# A helical minibinder against dynein assembly factor 5

The binder covered a largely helical surface of dynein assembly factor 5, axonemal-like, from Paramuricea clavata, where a hydrophobic strip runs between charged side chains. All structures and changes in binding were computational predictions, and none was checked by experiment.

Target sequence: MAADLSCSEKETLSNILQGIQRDINCLSEDNKSTRKRAIEKISKELIKKKPPLNSGVLQECLESIIKPVLKIFSDPSEKCRELSIQIVLDASSYVQDMSAFLPYIIPTCVQRLGQQEIIETCEELRLLLLELLIALVEVCREKMVMYIDDLVKILQKTIADPFHHVKKVRC

Starting binder, 82 residues: EKKKELKRWGKKSKEDDEEELKRLRRLVKRIKDLHDELEEVVKEFKREKGYSSYEKDYFRLRILETGRLLEEFDRDEKKLLD

Predicted complex (target, then binder):
């Protein structure tokens, strides 16, 4: 992947990563406003940049930041969770090879949606995580098949909560 | 006095149930969308080289399992609304 980038693209990549290094470091700070601003800056530099980044450059950027970003999927701050999920969702339609990130993304989604207890308590974020999974299936296609048991687990678990509520109301 | 308080609680309970159902429908729609997309991928995959007939059947059965759960939910939801 990096070997396919032009000299100009490699320079762009280096400048972006240098420019967001502080923000990457801030993702682990105790203060939620510090983490939020860091996520927002990363989103601005990778997703909202004009002109848009080349898909190969975005791929390399995401490779550098995917793990700390996915860690924020479980952040105590609802807004931080939202922003981190949105970065991955937005990147999914622009990166060169989204399937390279599935080994990290899918287990994270299982942690958030596929547990016996409701881990993601915010309804809107459960919807956003499902939207991310839909986008991953749309982009990655047959590469999603190796995760079928994880995806079925998520589907079964996320439908169980609506069934419980519907049966409660009927009683 | 107790009648008025009970009436207010009863009305609030109905409105809460309707709003809860609306919110749950949004969730179920996303779940159905994910299931439908995955079902399409499994159908496409059926033609792909590199997996045994057993593995392809396993993937199909896993998808049918979730489809059955979604049909069950649809039936239960219709009974609630009737």

The binder met this surface with its helices 2 and 3. Below, residues numbered above 120 belong to the target, and all others to the binder. Each design was built on and compared with the baseline, the best design up to that point.

## The hydrophobic strip and its ends

The first design combined D17M, L34H, E37K and V41A. D17 had no steady contact, L34 lay against L133, I134 and L155, V41 touched R141, and E37 formed a salt bridge with R141. Predicted binding strength was far lower than for the baseline, and the model found no reliable pose. A polar histidine in the strip and a lysine facing R141 were both plausible causes.

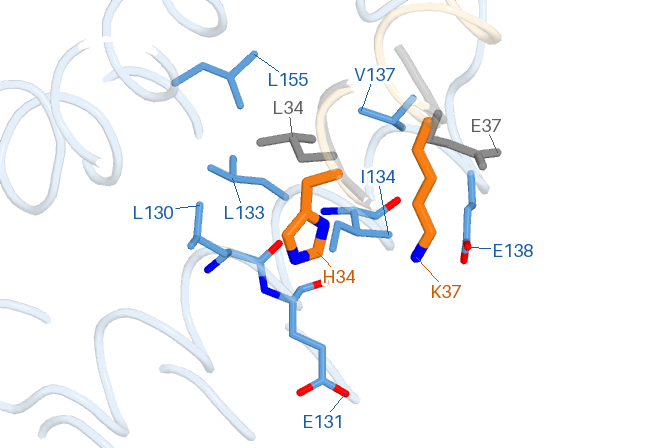
L34H and E37K laid onto the baseline pose near L133, I134, E138 and L155, with old side chains gray, new ones orange and target residues blue. Only one of the repeated predictions is pictured each time, with dashes for its possible hydrogen bonds; the text goes by what most predictions agree on, which may be fewer bonds.

L24F, I63R, F73Q and K79R came next. L24 had touched P162 and H165, I63 had touched I148, and F73 had covered I159, P162, F163 and V166, while K79 had no regular partner. Modelled binding weakened greatly, leaving the placement uncertain. Arginine and glutamine probably suited these nonpolar sites poorly.

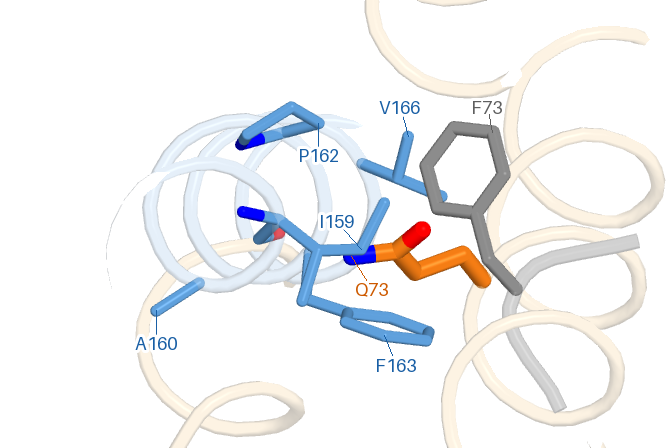
F73Q laid onto the baseline pose near I159, P162, F163 and V166.

F45N, Y58F and F73N altered three aromatics: F45 against E142 and V145, Y58 hydrogen-bonded to D149, and F73 on its hydrophobic patch. This variant was predicted to be a much weaker binder. N45 retained V145, but F58, lacking the hydroxyl, left D149, and N73 only grazed F163. Either loss could have mattered.

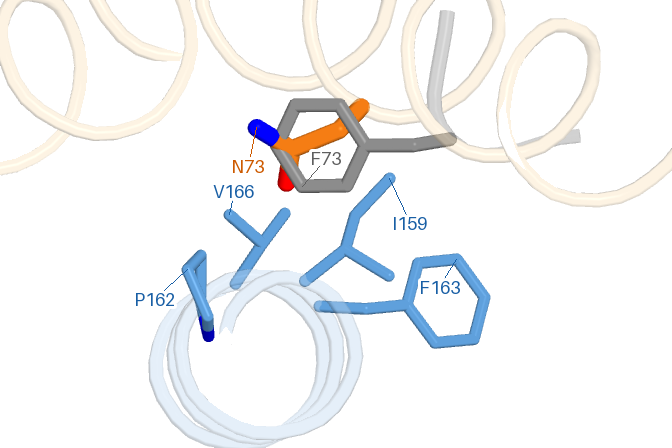
F73N with I159, P162, F163 and V166.

## Along helix 2

Another design carried L24R, L27M, I31F and E44A. L24 had rested on P162 and H165, L27 on L127 and P162, and I31 on L155, T158 and I159, while E44 paired with R141. It roughly matched the baseline in computed binding. M27 kept L127 and F31 kept L155 and I159, whereas R24 made only glancing contacts and A44 none. Preserved hydrophobic packing may have sufficed, but the starting design remained the baseline.

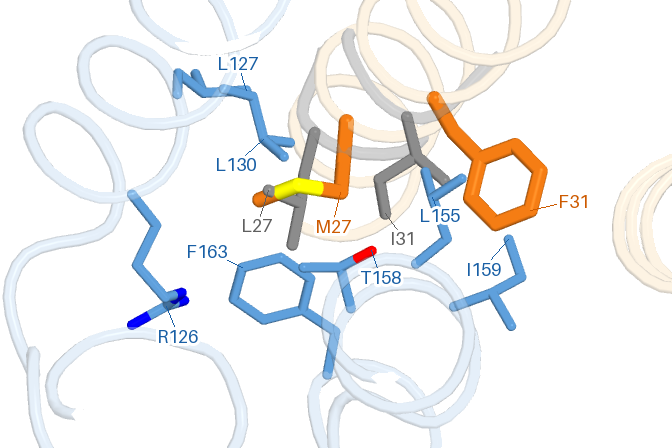
L27M and I31F with L127, L155, T158 and I159.

R23S, L34F and Y58A replaced the salt bridge from R23 to E123, the leucine in the strip and the hydrogen bond from Y58 to D149. Binding strength appeared lower in the model. F34 reached V137 and L151 in addition to the leucine's partners, but S23 hardly met E123 and A58 lost D149. The extra packing apparently did not offset the lost polar contacts, or the ring itself fitted less well.

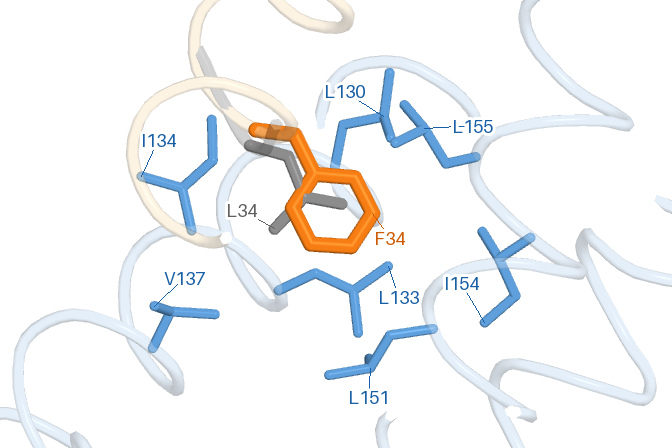
L34F with L133, I134, V137, L151 and L155.

E20F, I31R, L34I and E44D were tested together. E20 had sat against H165 near the like-charged E123, I31 and L34 had shared L155, and E44 had paired with R141. The prediction was for greatly weakened binding, with no dependable pose. Placing a charged arginine against L155 and I159 was one likely cost.

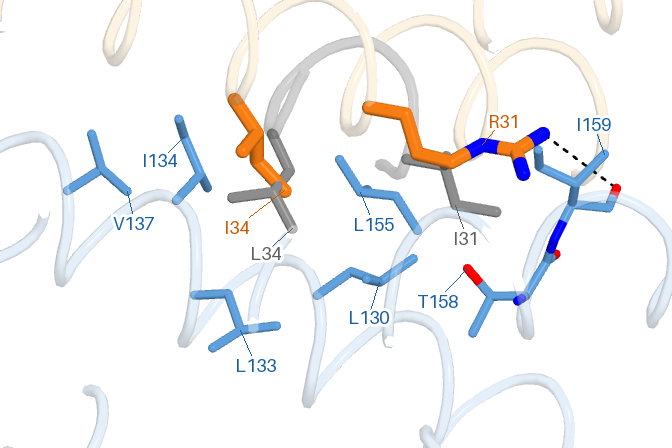
I31R and L34I with L133, I134, L155 and I159.

## Around R141 and the far edge

E37Y, L70K, E72I and L80P changed the residue lying against V137, E138 and R141, together with helix 3 contacts to I159 (L70), F163 (E72), and V166, V169 and R170 (L80). The variant was expected to bind far more weakly and could not be placed with confidence. Tyrosine could not replace the salt bridge to R141, and proline may have disturbed the end of the helix.

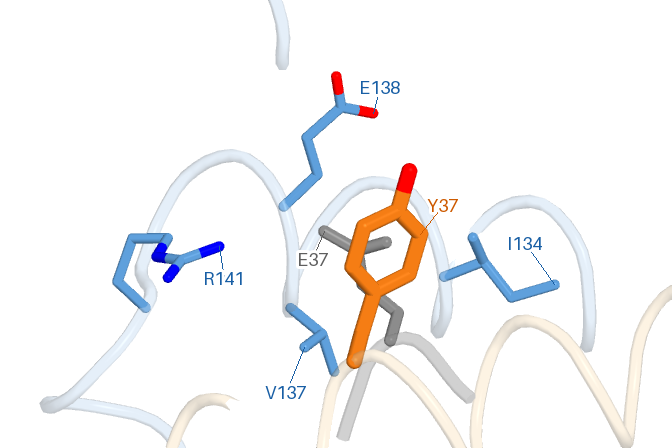
E37Y with I134, V137, E138 and R141.

In the design with R23K, V41E and K79A, the old residues had paired with E123, touched R141 and made no steady contact, respectively. It fell far short of the baseline in predicted binding, with no well-defined pose. Although glutamate could in principle pair with R141, position 41 also lay near V137 and V145, where a charge may have been costly.

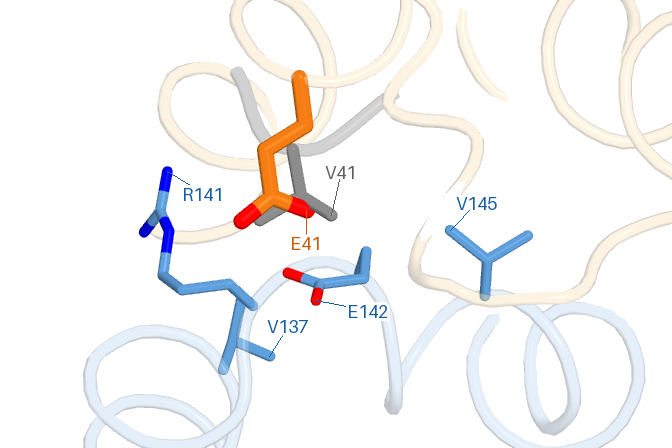
V41E laid onto the baseline pose near V137, R141, E142 and V145.

L24Q, L34I, E44P and K79G replaced contacts with P162 and H165 (L24), the strip (L34) and R141 (E44), along with the unengaged K79. Computed binding strength was lower. Q24 kept only P162, I34 kept the leucine's partners and added L130, and P44 and G79 touched nothing consistently. Since the design containing E44A had held level, helix disruption by proline or glycine seemed likelier than the lost salt bridge alone.

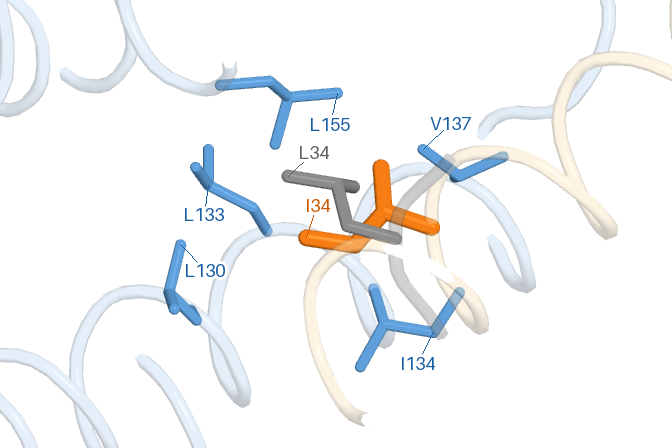
L34I with L130, L133, I134, V137 and L155.

## Facing F163 and L127

G67K, L70T, F73L and L80M all fell in helix 3. G67 had no steady partner, L70 touched I159, F73 spanned I159, P162, F163 and V166, and L80 met V166, V169 and R170. Predicted binding improved, and this design became the baseline. L73 kept I159 and F163, M80 lay against F163, V166 and R170, T70 only brushed I159, and K67 stayed clear of the target. The contacts did not explain the gain, although replacing glycine may have steadied the helix.

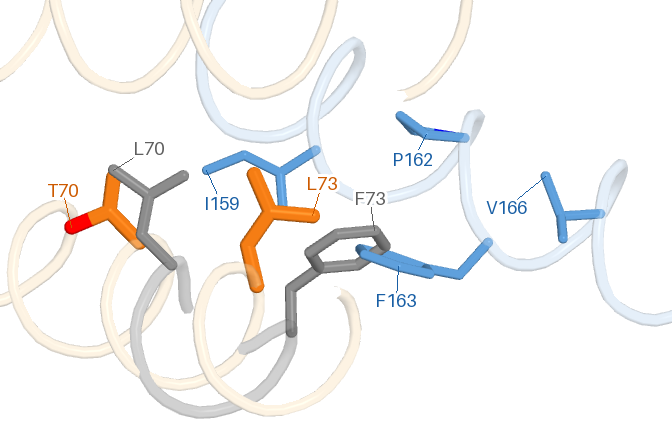
F73L and L70T with I159, P162, F163 and V166.

L27Q, D33K and F45A followed. L27 had touched L127 and P162, D33 had touched I134, and F45 had covered E142 and V145. The variant was modelled as a stronger binder, and all three replacements were carried forward. Q27 kept L127 and A45 kept V145, while K33 retained I134 and gained a salt bridge to E138. That charge pairing was a plausible contributor, but no variant isolated it.

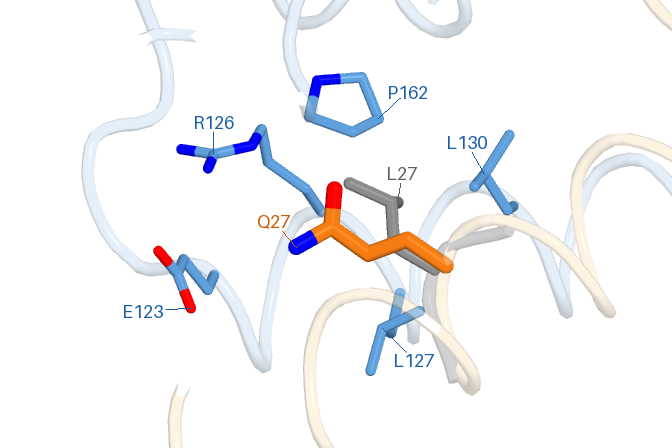
L27Q with E123, R126, L127, L130 and P162.

## Around D149 and the middle of the interface

The next design combined Q27E, F59L, R62Q and T70R. Q27 had touched L127, F59 had covered V145 and I148, R62 had lain against I148 and V152 while pairing with D149, and T70 had grazed I159. It underperformed the baseline in predicted binding. E27 exchanged L127 for P162 and a salt bridge to R126, and L59 and R70 kept similar contacts. Q62 retained the packing but lost D149, a loss the new bridge may not have repaid.

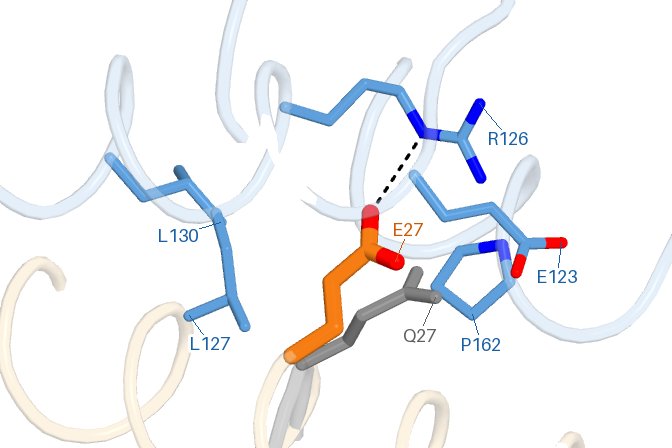
Q27E with R126, L127 and P162.

L34A, E40D, R62H and E65D shortened the leucine in the strip, a glutamate barely reaching R141, the arginine paired with D149, and a glutamate hydrogen-bonded to Q156. Modelled binding strength was far lower, and no pose was convincing. Alanine probably left a gap, and the shorter polar side chains may not have reached their partners.

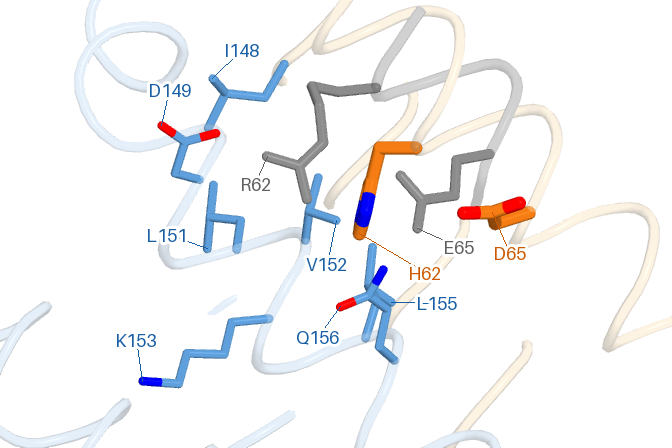
R62H and E65D laid onto the baseline pose near I148, D149, V152 and Q156.

Q27T, E37N and R62E altered the contact with L127 and the salt bridges to R141 and D149, respectively. Binding was predicted to weaken greatly, and the binder shifted on the target. T27 made only light contacts, N37 touched V137 and hydrogen-bonded to E138 but lost R141, and E62 disengaged. Losing both bridges and setting an acid opposite D149 probably contributed.

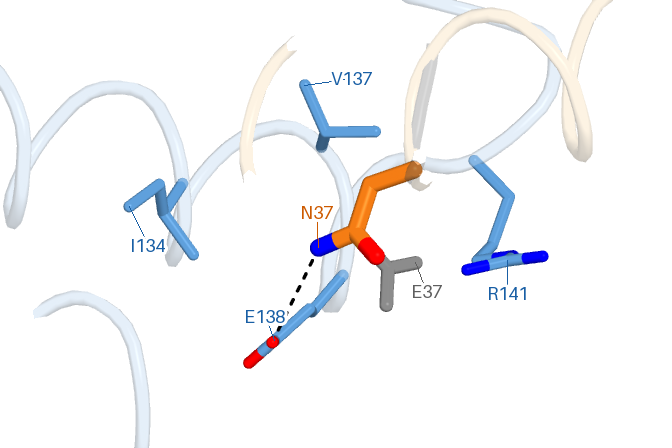
E37N with I134, V137, E138 and R141.

I31N, R62Q and L73H replaced residues that had contacted T158 and I159 (I31), I148, V152 and D149 (R62), and F163 (L73). The result was a much weaker binder in the model. N31 hydrogen-bonded to T158 and H73 to the backbone of I159, while Q62 kept only V152. The new hydrogen bonds apparently could not compensate for polar groups on the strip and the missing salt bridge.

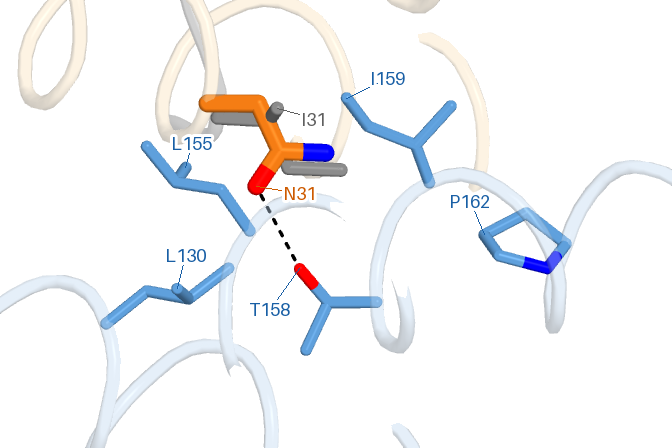
I31N with L155, T158 and I159.

## The periphery

E1D, E44P and L73I changed a free terminal residue, a partner of R141 and the leucine on F163. This design trailed the baseline by a wide margin in computed binding. D1 and P44 made no steady contacts, while I73 touched I159 and F163. The contacts explained little, but proline and the beta-branched isoleucine both suit helices less well than the residues they replaced.

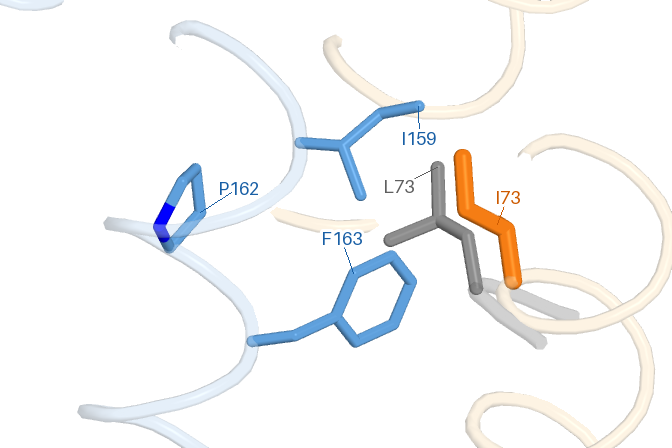
L73I with I159, P162 and F163.

K33Q, E48R, F59E and M80L were combined. K33 had touched I134 and paired with E138, E48 had sat near the like-charged E142, and F59 had covered V145 and I148, while M80 had no steady contact in this baseline. Predicted binding strength was far lower, and the pose was unresolved. A carboxylate on the V145 and I148 patch was a likely cause.

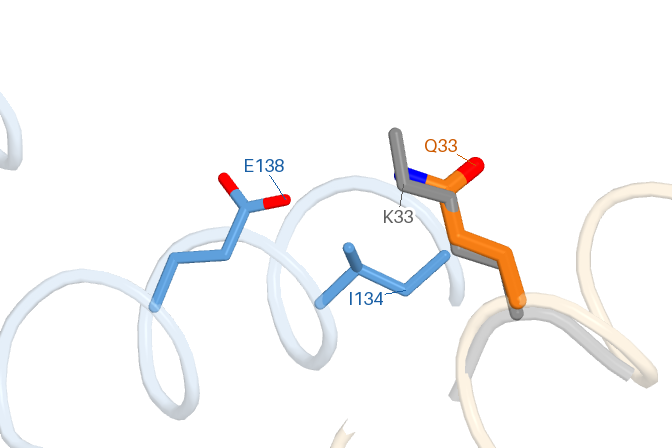
K33Q with I134 and E138.

R23Y, Q27M and K33M replaced the salt bridge to E123, a contact with L127 and the salt bridge to E138. Modelled binding was essentially unchanged, and the baseline was retained. Y23 lay against E123 and L127 and hydrogen-bonded to R126, M27 touched L127 and L130, and M33 kept I134. These contacts may have balanced the lost bridges.

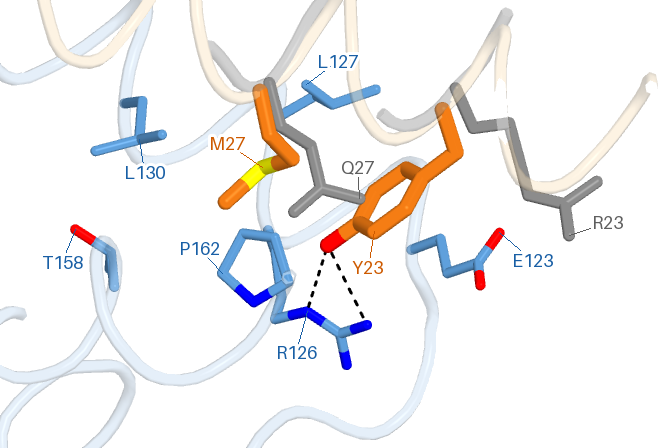
Q27M and R23Y with E123, R126, L127 and L130.

## What the target favored

The best design carried L27Q, D33K, F45A, G67K, L70T, F73L and L80M. It was predicted to bind far better than the starting design, with a confidently modelled interface.

Final binder: EKKKELKRWGKKSKEDDEEELKRLRRQVKRIKKLHDELEEVVKEAKREKGYSSYEKDYFRLRILETKRLTEELDRDEKKMLD

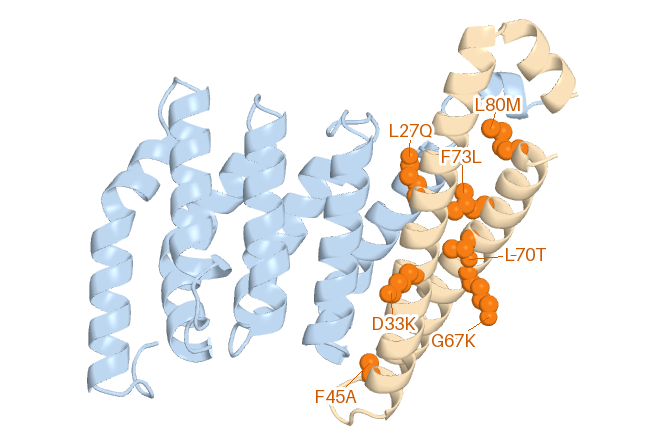
The final complex, with the target pale blue, the binder pale orange and side chains that differ from the start as orange spheres.

Because replacements always came in groups, preferences at single positions were inferences. The predictions favored hydrophobic side chains along the strip: isoleucine, or possibly phenylalanine, at 31 against I159, leucine at 34 against L133, I134 and L155, valine at 41 by V137, phenylalanine at 59 and isoleucine at 63 over I148, and leucine at 73 on F163.

Around the strip, they favored E37 opposite R141, and R62 and Y58 opposite D149, since every design altering one of these fared worse. Positions 23, 27 and 33 accepted either polar side chains, including the bridges to E123 and E138, or more hydrophobic ones, and alanine sufficed at 45. The predictions argued against polar or charged groups at the strip positions, an acid facing D149, and proline within the binding helices.